Side-chain swaps in an antibody against cysteine proteinase inhibitor 2

The target is cysteine proteinase inhibitor 2 from Arabidopsis thaliana.

Target sequence: NPFRKSVVLGGKSGVPNIRTNREIQQLGRYCVEQFNQQAQNEQGNIGSIAKTDTAISNPLQFSRVVSAQKQVVAGLKYYLRIEVTQPNGSTRMFDSVVVIQPWLHSKQLLGFTPVVSPVY

Starting antibody Fv, numbered sequentially along each chain: VH: QVQLVQSGAEVKKPGASVKVSCKASGYTFTDYFINWMRQAPGQGLEWMGWILPVLGTTTYADKFQGRVTFTLDTSISTAYMELSRLRSDDTAVYYCARPQNTLVSLTTALGIWGQGTLVTVSS VL: DVVMTQSPLSLPVTLGQPASISCRSSQSLLNSEGNTYLHWYLQKPGQSPQLLIYLVSNRFSGVPDRFSGSGSGTDFTLKISRVEAEDVGVYYCMQSLHPPYTFGQGTKLEIK

Co-folded model of the target and the binder:
Amino acid sequence: NPFRKSVVLGGKSGVPNIRTNREIQQLGRYCVEQFNQQAQNEQGNIGSIAKTDTAISNPLQFSRVVSAQKQVVAGLKYYLRIEVTQPNGSTRMFDSVVVIQPWLHSKQLLGFTPVVSPVY
Amino acid sequence: QVQLVQSGAEVKKPGASVKVSCKASGYTFTDYFINWMRQAPGQGLEWMGWILPVLGTTTYADKFQGRVTFTLDTSISTAYMELSRLRSDDTAVYYCARPQNTLVSLTTALGIWGQGTLVTVSS
Amino acid sequence: DVVMTQSPLSLPVTLGQPASISCRSSQSLLNSEGNTYLHWYLQKPGQSPQLLIYLVSNRFSGVPDRFSGSGSGTDFTLKISRVEAEDVGVYYCMQSLHPPYTFGQGTKLEIK
């Protein structure tokens, strides 16, 4: 198959029309739900707060995906910026990494971290 | 607007090969699987497999493994199905179809179908 | 392979009356995330198949609301509340959870 090797791997590209892209919004919801489930189980690699003294309040409520990039790998890797609402009603942003292998009906959340303020 | 347009009917002898094309338009070709089915005269539908354009990855139904090859030309948004070592019972209408959803929330429900390509295998 | 069994295979219906088609799978079509991969298609005479219902009960765009789907696990039903002349054709159920994806034998709906 001369075209099997022509697929470009590793490059990131933006996903347009995020607000109205129902499929991406559903993927963002999946990421939040997975984070909530894994945070209850105290799995250490996803959802940990890197350096703030403010704990993430569970469960988070999905609001919307704000932006997304996709990357062709051994599957499709999405980088989502997701807005959530915490139990106290406050809004917060997270960056999420999720890999999809549709032929396996598989989604795997690889990262879910709060967006922090820019340093000076 | 979203369409799959297939190549025309073919008549082949046993032992030959056939290559059917499926040209996509009106959507981003690499975002959707292309599935191939066939339907023998007066019979039901049979799934042959799929190809994922963004990766070139294929899955073939076991019945066709070793005789069928799916390929792509992404520059012209076209998928191909080649079936070799044809037999008279390969006489059928061959269809390409894509799912209604992209890879993100794949339902594998086939929302868009080509018009079909009759392949007749006769001695 | 998952075997999909439809009944009836021939369905004569009086115009304006309801119709019901059964589909049974040899294995559950429910995946671990809660989706059930059962779909319904209509092939009108001389045409390509067209999607009617996906994931058991969701109508595809443009499909009239007289079509509905139901079921779970291994037993599924397609209903037409009032059959119209344009509904004539062969109806297929399809599973898309376990490759190879498989179709039922078809149910030929005719106006009697």

All structures and outcomes here are computed predictions, and none has been tested by experiment.

The first mutant changes heavy-chain Leu52 to Ile in CDR-H2 and Leu103 to Tyr in CDR-H3. The starting design has no reliable placement on the target, so the old contacts are unknown. The mutant ranks about the same and is no more clearly placed, leaving the starting design as the current lead.

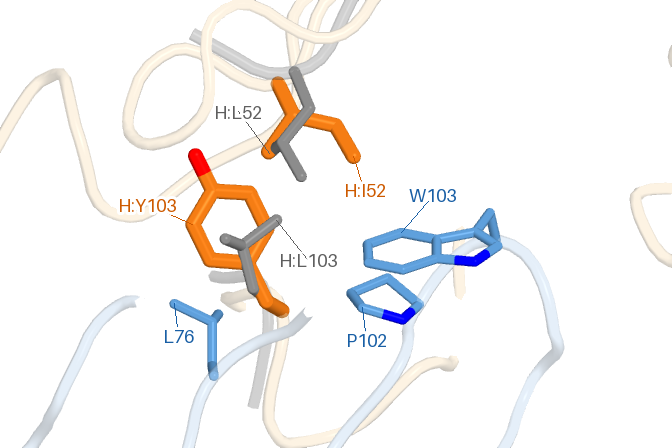
Heavy-chain Leu52 to Ile and Leu103 to Tyr, with old side chains gray, new ones orange and target Leu76, Pro102 and Trp103 blue. Dashes in these pictures mark polar contacts in a single prediction; the text follows the consensus of the predictions, so the two can differ.

Heavy-chain Phe33 to Tyr, in CDR-H1, is paired with heavy-chain Leu106 to Pro, in CDR-H3. This mutant ranks worse. It adds a hydroxyl and constrains a loop backbone, but offers no dependable contacts to explain the decline.

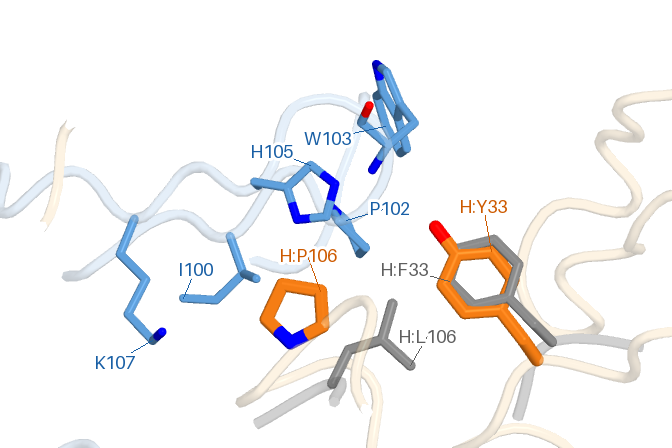
Heavy-chain Phe33 to Tyr and Leu106 to Pro, with target Pro102, Trp103 and His105.

Heavy-chain Asn101 to Gly removes a CDR-H3 side chain, while light-chain Glu33 to Asp shortens an acid in CDR-L1. Predicted affinity is essentially unchanged. The pose stays uncertain, and neither swap is kept.

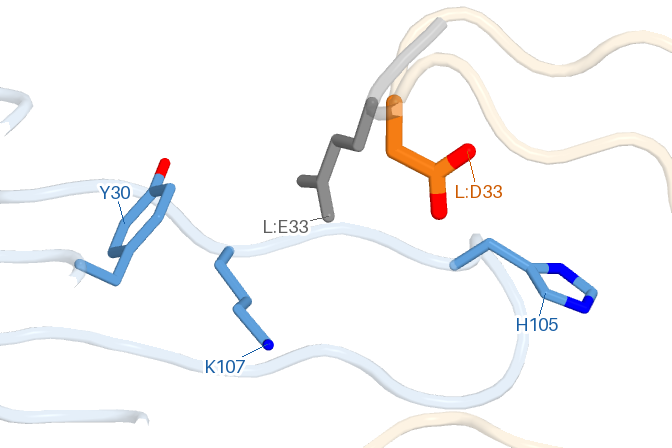
Light-chain Glu33 to Asp, with target Tyr30, His105 and Lys107.

Rings replace small polar groups in heavy-chain Thr57 to Phe, in CDR-H2, and heavy-chain Asn101 to His. The pair comes out behind in the prediction, for reasons the unsettled complex cannot reveal.

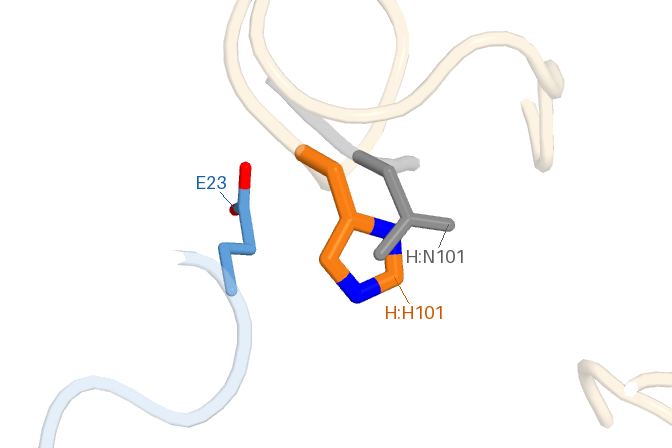
Heavy-chain Asn101 to His, with target Glu23.

Within CDR-H2, heavy-chain Val54 to Lys adds a charge and Gly56 to Ala adds a methyl group. The mutant is inferior by the score, again without a trustworthy pose to interpret.

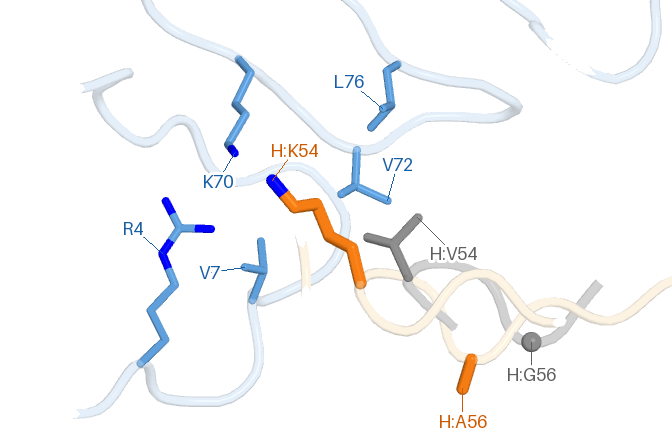
Heavy-chain Val54 to Lys and Gly56 to Ala, with target Arg4, Lys70 and Val72.

Heavy-chain Thr58 to Gln lengthens a CDR-H2 side chain, and light-chain Glu33 to Arg reverses a charge. Predicted affinity decreases. The placement is too doubtful to blame either swap.

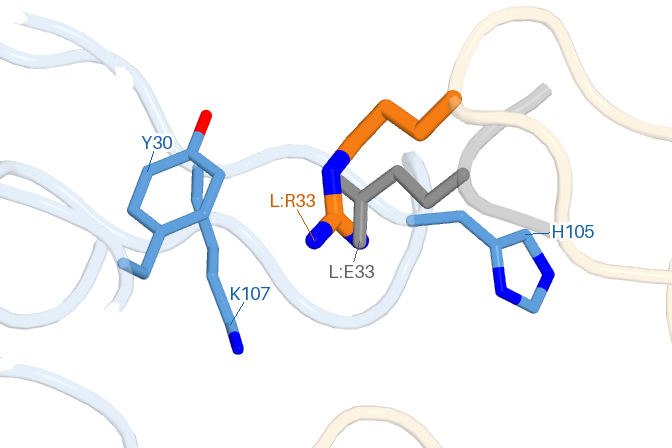
Light-chain Glu33 to Arg, with target Tyr30, His105 and Lys107.

Heavy-chain Phe33 to Tyr and Leu52 to Ile are next combined on the starting design. The mutant ranks better and becomes the current lead. A credible pose emerges, with both new side chains against target Pro102 and the tyrosine hydrogen bonding to that proline's backbone. A proline offers a nonpolar ring beside a carbonyl acceptor, which plausibly suits this pair. Neither swap brought a gain with its earlier partner, so they may work together, or those partners may have masked a benefit.

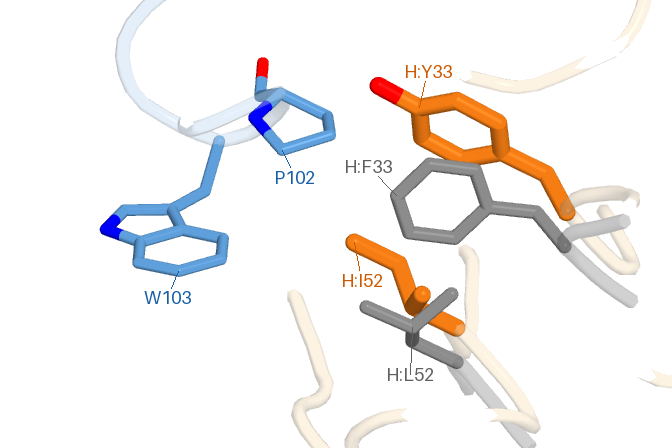
Heavy-chain Phe33 to Tyr and Leu52 to Ile, with target Pro102 and Trp103.

Heavy-chain Asn101 to Arg replaces a hydrogen-bond partner of target Glu23, and light-chain Tyr37 to Pro replaces a CDR-L1 ring resting on target His105. The swaps are expected to reduce affinity. The pose becomes uncertain again. Arginine could in principle pair with glutamate, but its bulk or a proline-induced change in the loop may outweigh that attraction.

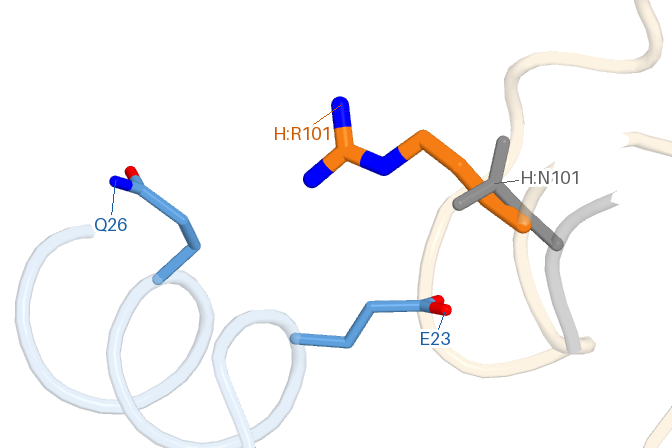
Heavy-chain Asn101 to Arg, with target Glu23 and Gln26.

Heavy-chain Asn101 to Gly and Ser105 to Arg both alter CDR-H3 near target Glu23, which the asparagine hydrogen bonds to and the serine only grazes. The mutant ranks worse. It cannot be placed reliably, which suggests that positive charge near this acid is not enough.

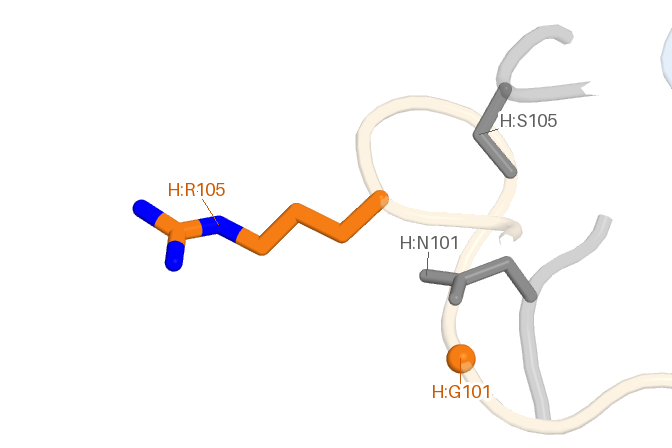
Heavy-chain Asn101 to Gly and Ser105 to Arg, with the old binder overlaid on the new pose and no target residue near enough to draw.

Heavy-chain Val104 to Ile enlarges a side chain lying against target Glu23, Leu27, Tyr78 and Ile100. It comes with light-chain Ser96 to Gly in CDR-L3, where the serine brushes target His105. Predicted affinity increases, and both swaps enter the current lead. The isoleucine keeps the valine's contacts and reaches target Ile24, while heavy-chain Ser105 gains a hydrogen bond to target Glu23. The glycine's contact remains marginal. Better filling of a largely nonpolar patch is a likely reason, although neither swap is tested alone.

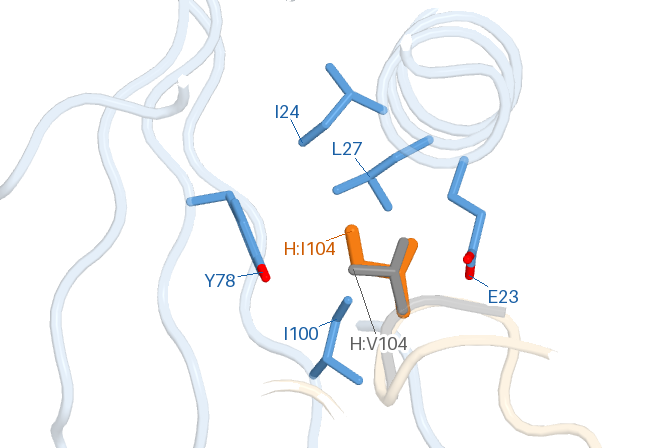
Heavy-chain Val104 to Ile, with target Glu23, Ile24, Leu27, Tyr78 and Ile100.

In heavy-chain Asn101 to Tyr and Leu103 to Val, the outgoing asparagine touches target Glu23 and the leucine touches target Leu76 and Pro102. The ranking hardly moves, and the current lead stands. Tyrosine still meets Glu23, while valine retains only Leu76. Elsewhere, heavy-chain Asp31 loses its salt bridge to target Lys70 and new contacts form with target Phe3, so gains and losses may cancel.

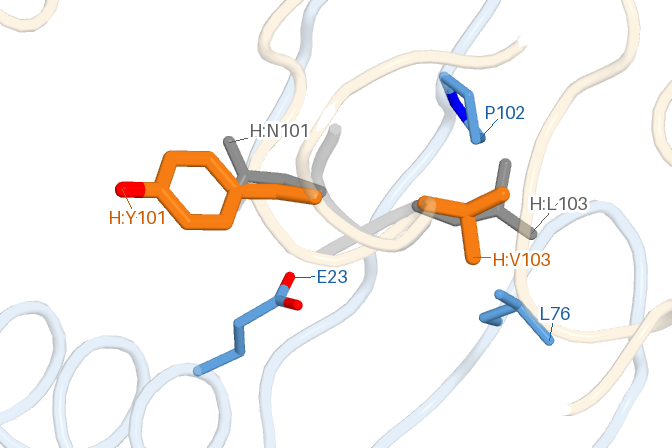
Heavy-chain Asn101 to Tyr and Leu103 to Val, with target Glu23, Leu76 and Pro102.

Heavy-chain Leu55 to Met alters a CDR-H2 contact with target Gly75 and Trp103. Alongside it, heavy-chain Thr102 to Lys replaces a residue that hydrogen bonds to target Glu23 through both backbone and side chain. The mutant comes out behind in the prediction. Methionine adds a contact with target Val72, but lysine touches Glu23 with neither hydrogen bond. The short hydroxyl side chain probably supplies a geometry that a long, flexible amine does not.

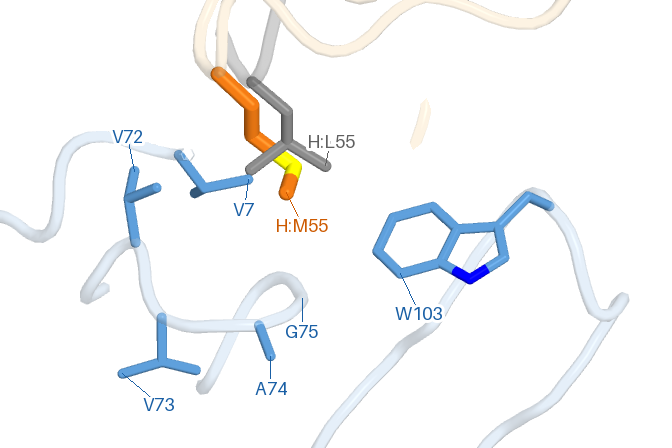
Heavy-chain Leu55 to Met, with target Val72, Gly75 and Trp103.

Heavy-chain Ser105 to Thr and light-chain Tyr101 to His, in CDR-L3, replace hydrogen-bond partners of target Glu23 and His105, respectively. Predicted affinity stays about level, and the swaps are set aside. Threonine keeps the bond to Glu23 and adds packing and a backbone bond, whereas the new histidine has no lasting contact. The effects may offset each other, or both may be small.

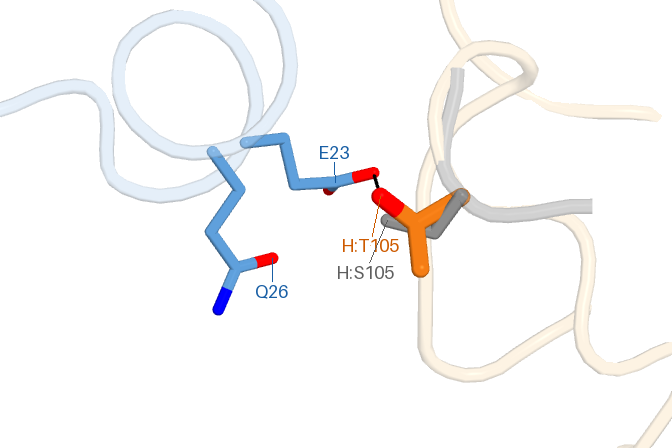
Heavy-chain Ser105 to Thr, with target Glu23 and Gln26.

Heavy-chain Leu106 to Trp changes a residue that touches target Ile100, Pro102, His105, Ser106 and Lys107. It is joined by light-chain Tyr101 to Glu, which replaces the tyrosine bonded to target His105. The mutant is superior by the score and becomes the current lead. Tryptophan lies against target Pro102 and Trp103, the glutamate finds no steady partner, and heavy-chain Ser105 gains packing on target Glu23. Heavy-chain Tyr33 and Leu103 no longer pack against Pro102. A broad indole may suit the proline and tryptophan rings better than leucine does, though the light-chain swap could also contribute.

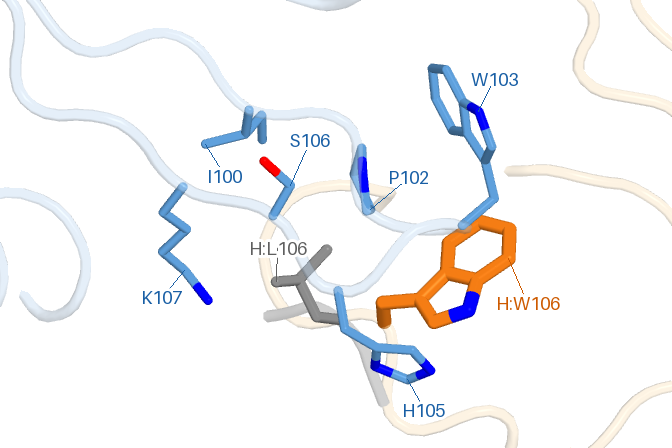
Heavy-chain Leu106 to Trp, with target Ile100, Pro102, Trp103 and His105.

Heavy-chain Ile104 to His and Trp106 to Asn follow. The isoleucine sits among target Glu23, Ile24, Tyr78 and Ile100, and the tryptophan covers target Pro102 and Trp103. Predicted affinity decreases sharply. No reliable pose survives, probably because polar side chains are poor replacements on these mostly nonpolar surfaces.

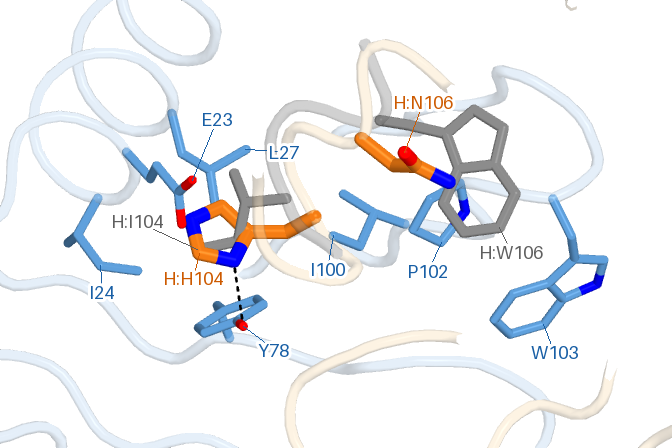
Heavy-chain Ile104 to His and Trp106 to Asn, with target Ile24, Tyr78, Pro102 and Trp103.

Heavy-chain Asn101 to Gly removes a side chain touching target Glu23, while heavy-chain Trp106 to Leu takes the indole off target Pro102 and Trp103. The mutant ranks far worse. Leucine recovers its earlier contacts and glycine scarcely reaches Glu23. The backbone bond from heavy-chain Ser105 to Glu23 disappears, as does a salt bridge between light-chain Glu33 and target Lys107. This fits a preference for tryptophan even though leucine touches more residues, but the glycine may share the blame by loosening the loop.

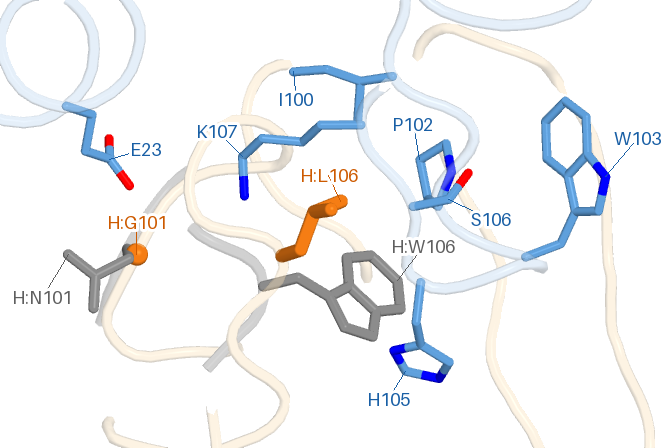
Heavy-chain Asn101 to Gly and Trp106 to Leu, with target Glu23, Pro102, Trp103 and Lys107.

Heavy-chain Ser105 to Thr, at the hydrogen bonds to target Glu23, is now paired with heavy-chain Trp106 to Pro, over target Pro102 and Trp103. The pair is expected to reduce affinity. Threonine preserves the serine's interactions, but the new proline reaches only Pro102. Light-chain Glu33 loses its salt bridge, and light-chain Leu97 leaves target His105. Since threonine was tolerated earlier, replacing the tryptophan is the likelier cause.

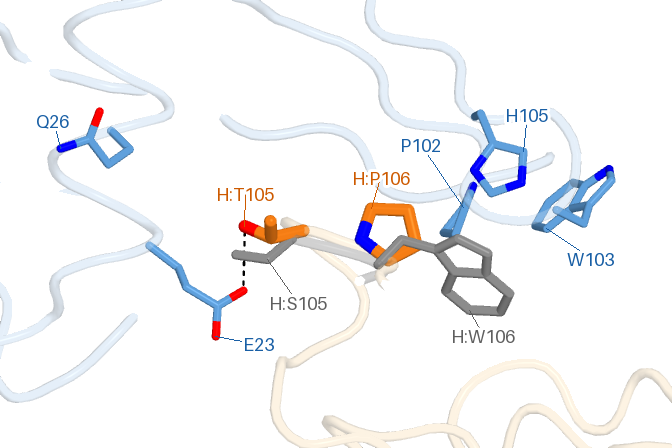
Heavy-chain Ser105 to Thr and Trp106 to Pro, with target Glu23, Pro102 and Trp103.

Heavy-chain Asp31 to Asn neutralizes the CDR-H1 partner of target Lys70, and heavy-chain Ile52 to Val trims a side chain now resting on target Trp103. The mutant comes out far behind in the prediction. Valine still contacts Trp103, but asparagine only skims Lys70. Loss of the salt bridge is the simplest explanation, although packing around target Glu23 also thins and the valine cannot be cleared.

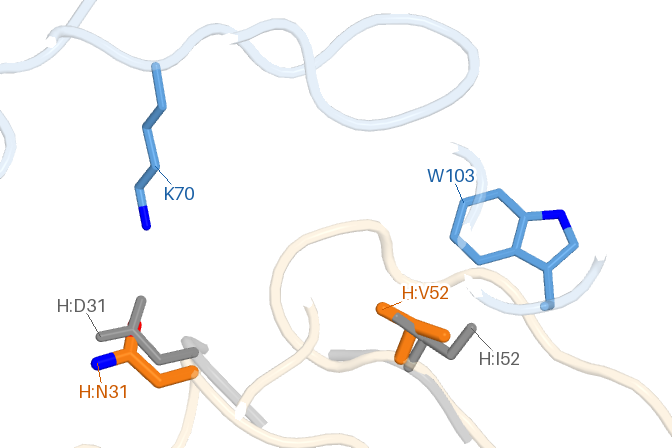
Heavy-chain Asp31 to Asn and Ile52 to Val, with target Lys70 and Trp103.

Heavy-chain Thr102 to Arg and Leu103 to Arg replace a hydrogen-bond donor to target Glu23 and a nonpolar contact with target Leu76. The mutant is greatly inferior by the score. Its placement is unresolved, perhaps because adjacent long, charged side chains cannot reproduce the loop's close fit.

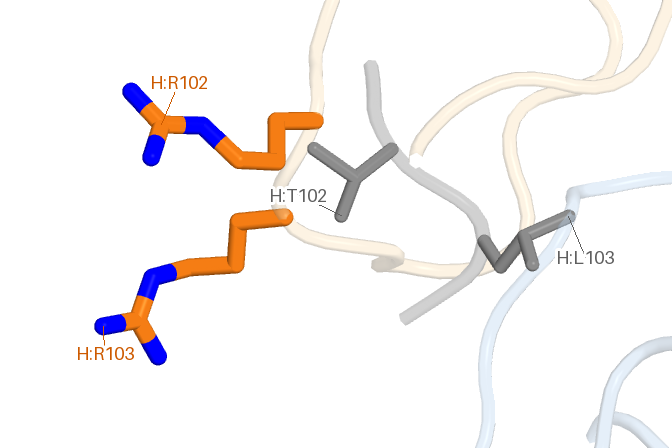
Heavy-chain Thr102 to Arg and Leu103 to Arg, with the old binder overlaid on the new pose and no target residue within drawing range.

The best design overall carries heavy-chain Phe33 to Tyr, Leu52 to Ile, Val104 to Ile and Leu106 to Trp, with light-chain Ser96 to Gly and Tyr101 to Glu. It ranks far better than the start, and its interface is predicted with moderate confidence.

Final sequence: VH: QVQLVQSGAEVKKPGASVKVSCKASGYTFTDYYINWMRQAPGQGLEWMGWIIPVLGTTTYADKFQGRVTFTLDTSISTAYMELSRLRSDDTAVYYCARPQNTLISWTTALGIWGQGTLVTVSS VL: DVVMTQSPLSLPVTLGQPASISCRSSQSLLNSEGNTYLHWYLQKPGQSPQLLIYLVSNRFSGVPDRFSGSGSGTDFTLKISRVEAEDVGVYYCMQGLHPPETFGQGTKLEIK

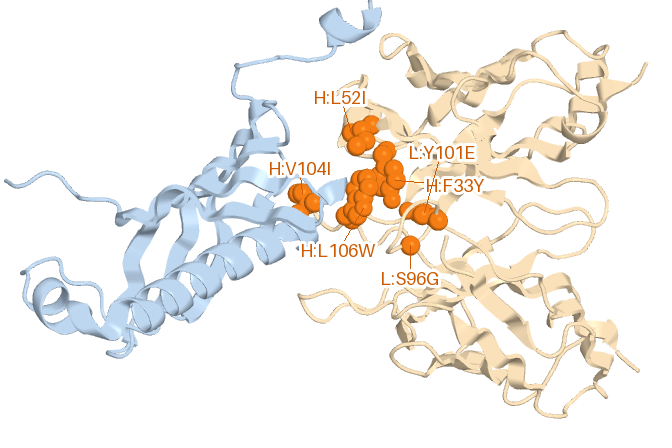
The final complex, with the target pale blue, the binder pale orange and side chains that differ from the start as orange spheres.

The predictions favor a CDR-H3 that combines small hydrogen-bond donors with nonpolar bulk. Heavy-chain Thr102 and Ser105 hold target Glu23 through hydroxyls and backbone, with heavy-chain Asn101 alongside, and threonine appears acceptable at position 105. Heavy-chain Ile104 supplies a branched aliphatic group for target Ile24, Tyr78 and Ile100, while heavy-chain Leu103 meets target Leu76. A large aromatic ring at heavy-chain position 106 suits target Pro102 and Trp103, and heavy-chain Ile52 and Leu55 add aliphatic packing on that same Trp103. Around this core, the favored design keeps acids at heavy-chain Asp31 and light-chain Glu33 for target Lys70 and Lys107, respectively, and rests light-chain Tyr37 and Leu97 on target His105.

The predictions disfavor mutants with arginine or lysine in the CDR-H3 stretch facing target Glu23, a polar residue at heavy-chain position 104, a smaller one at heavy-chain position 106, or a neutral one at heavy-chain position 31. Because every mutant carries paired swaps, each of these single-position preferences remains an inference.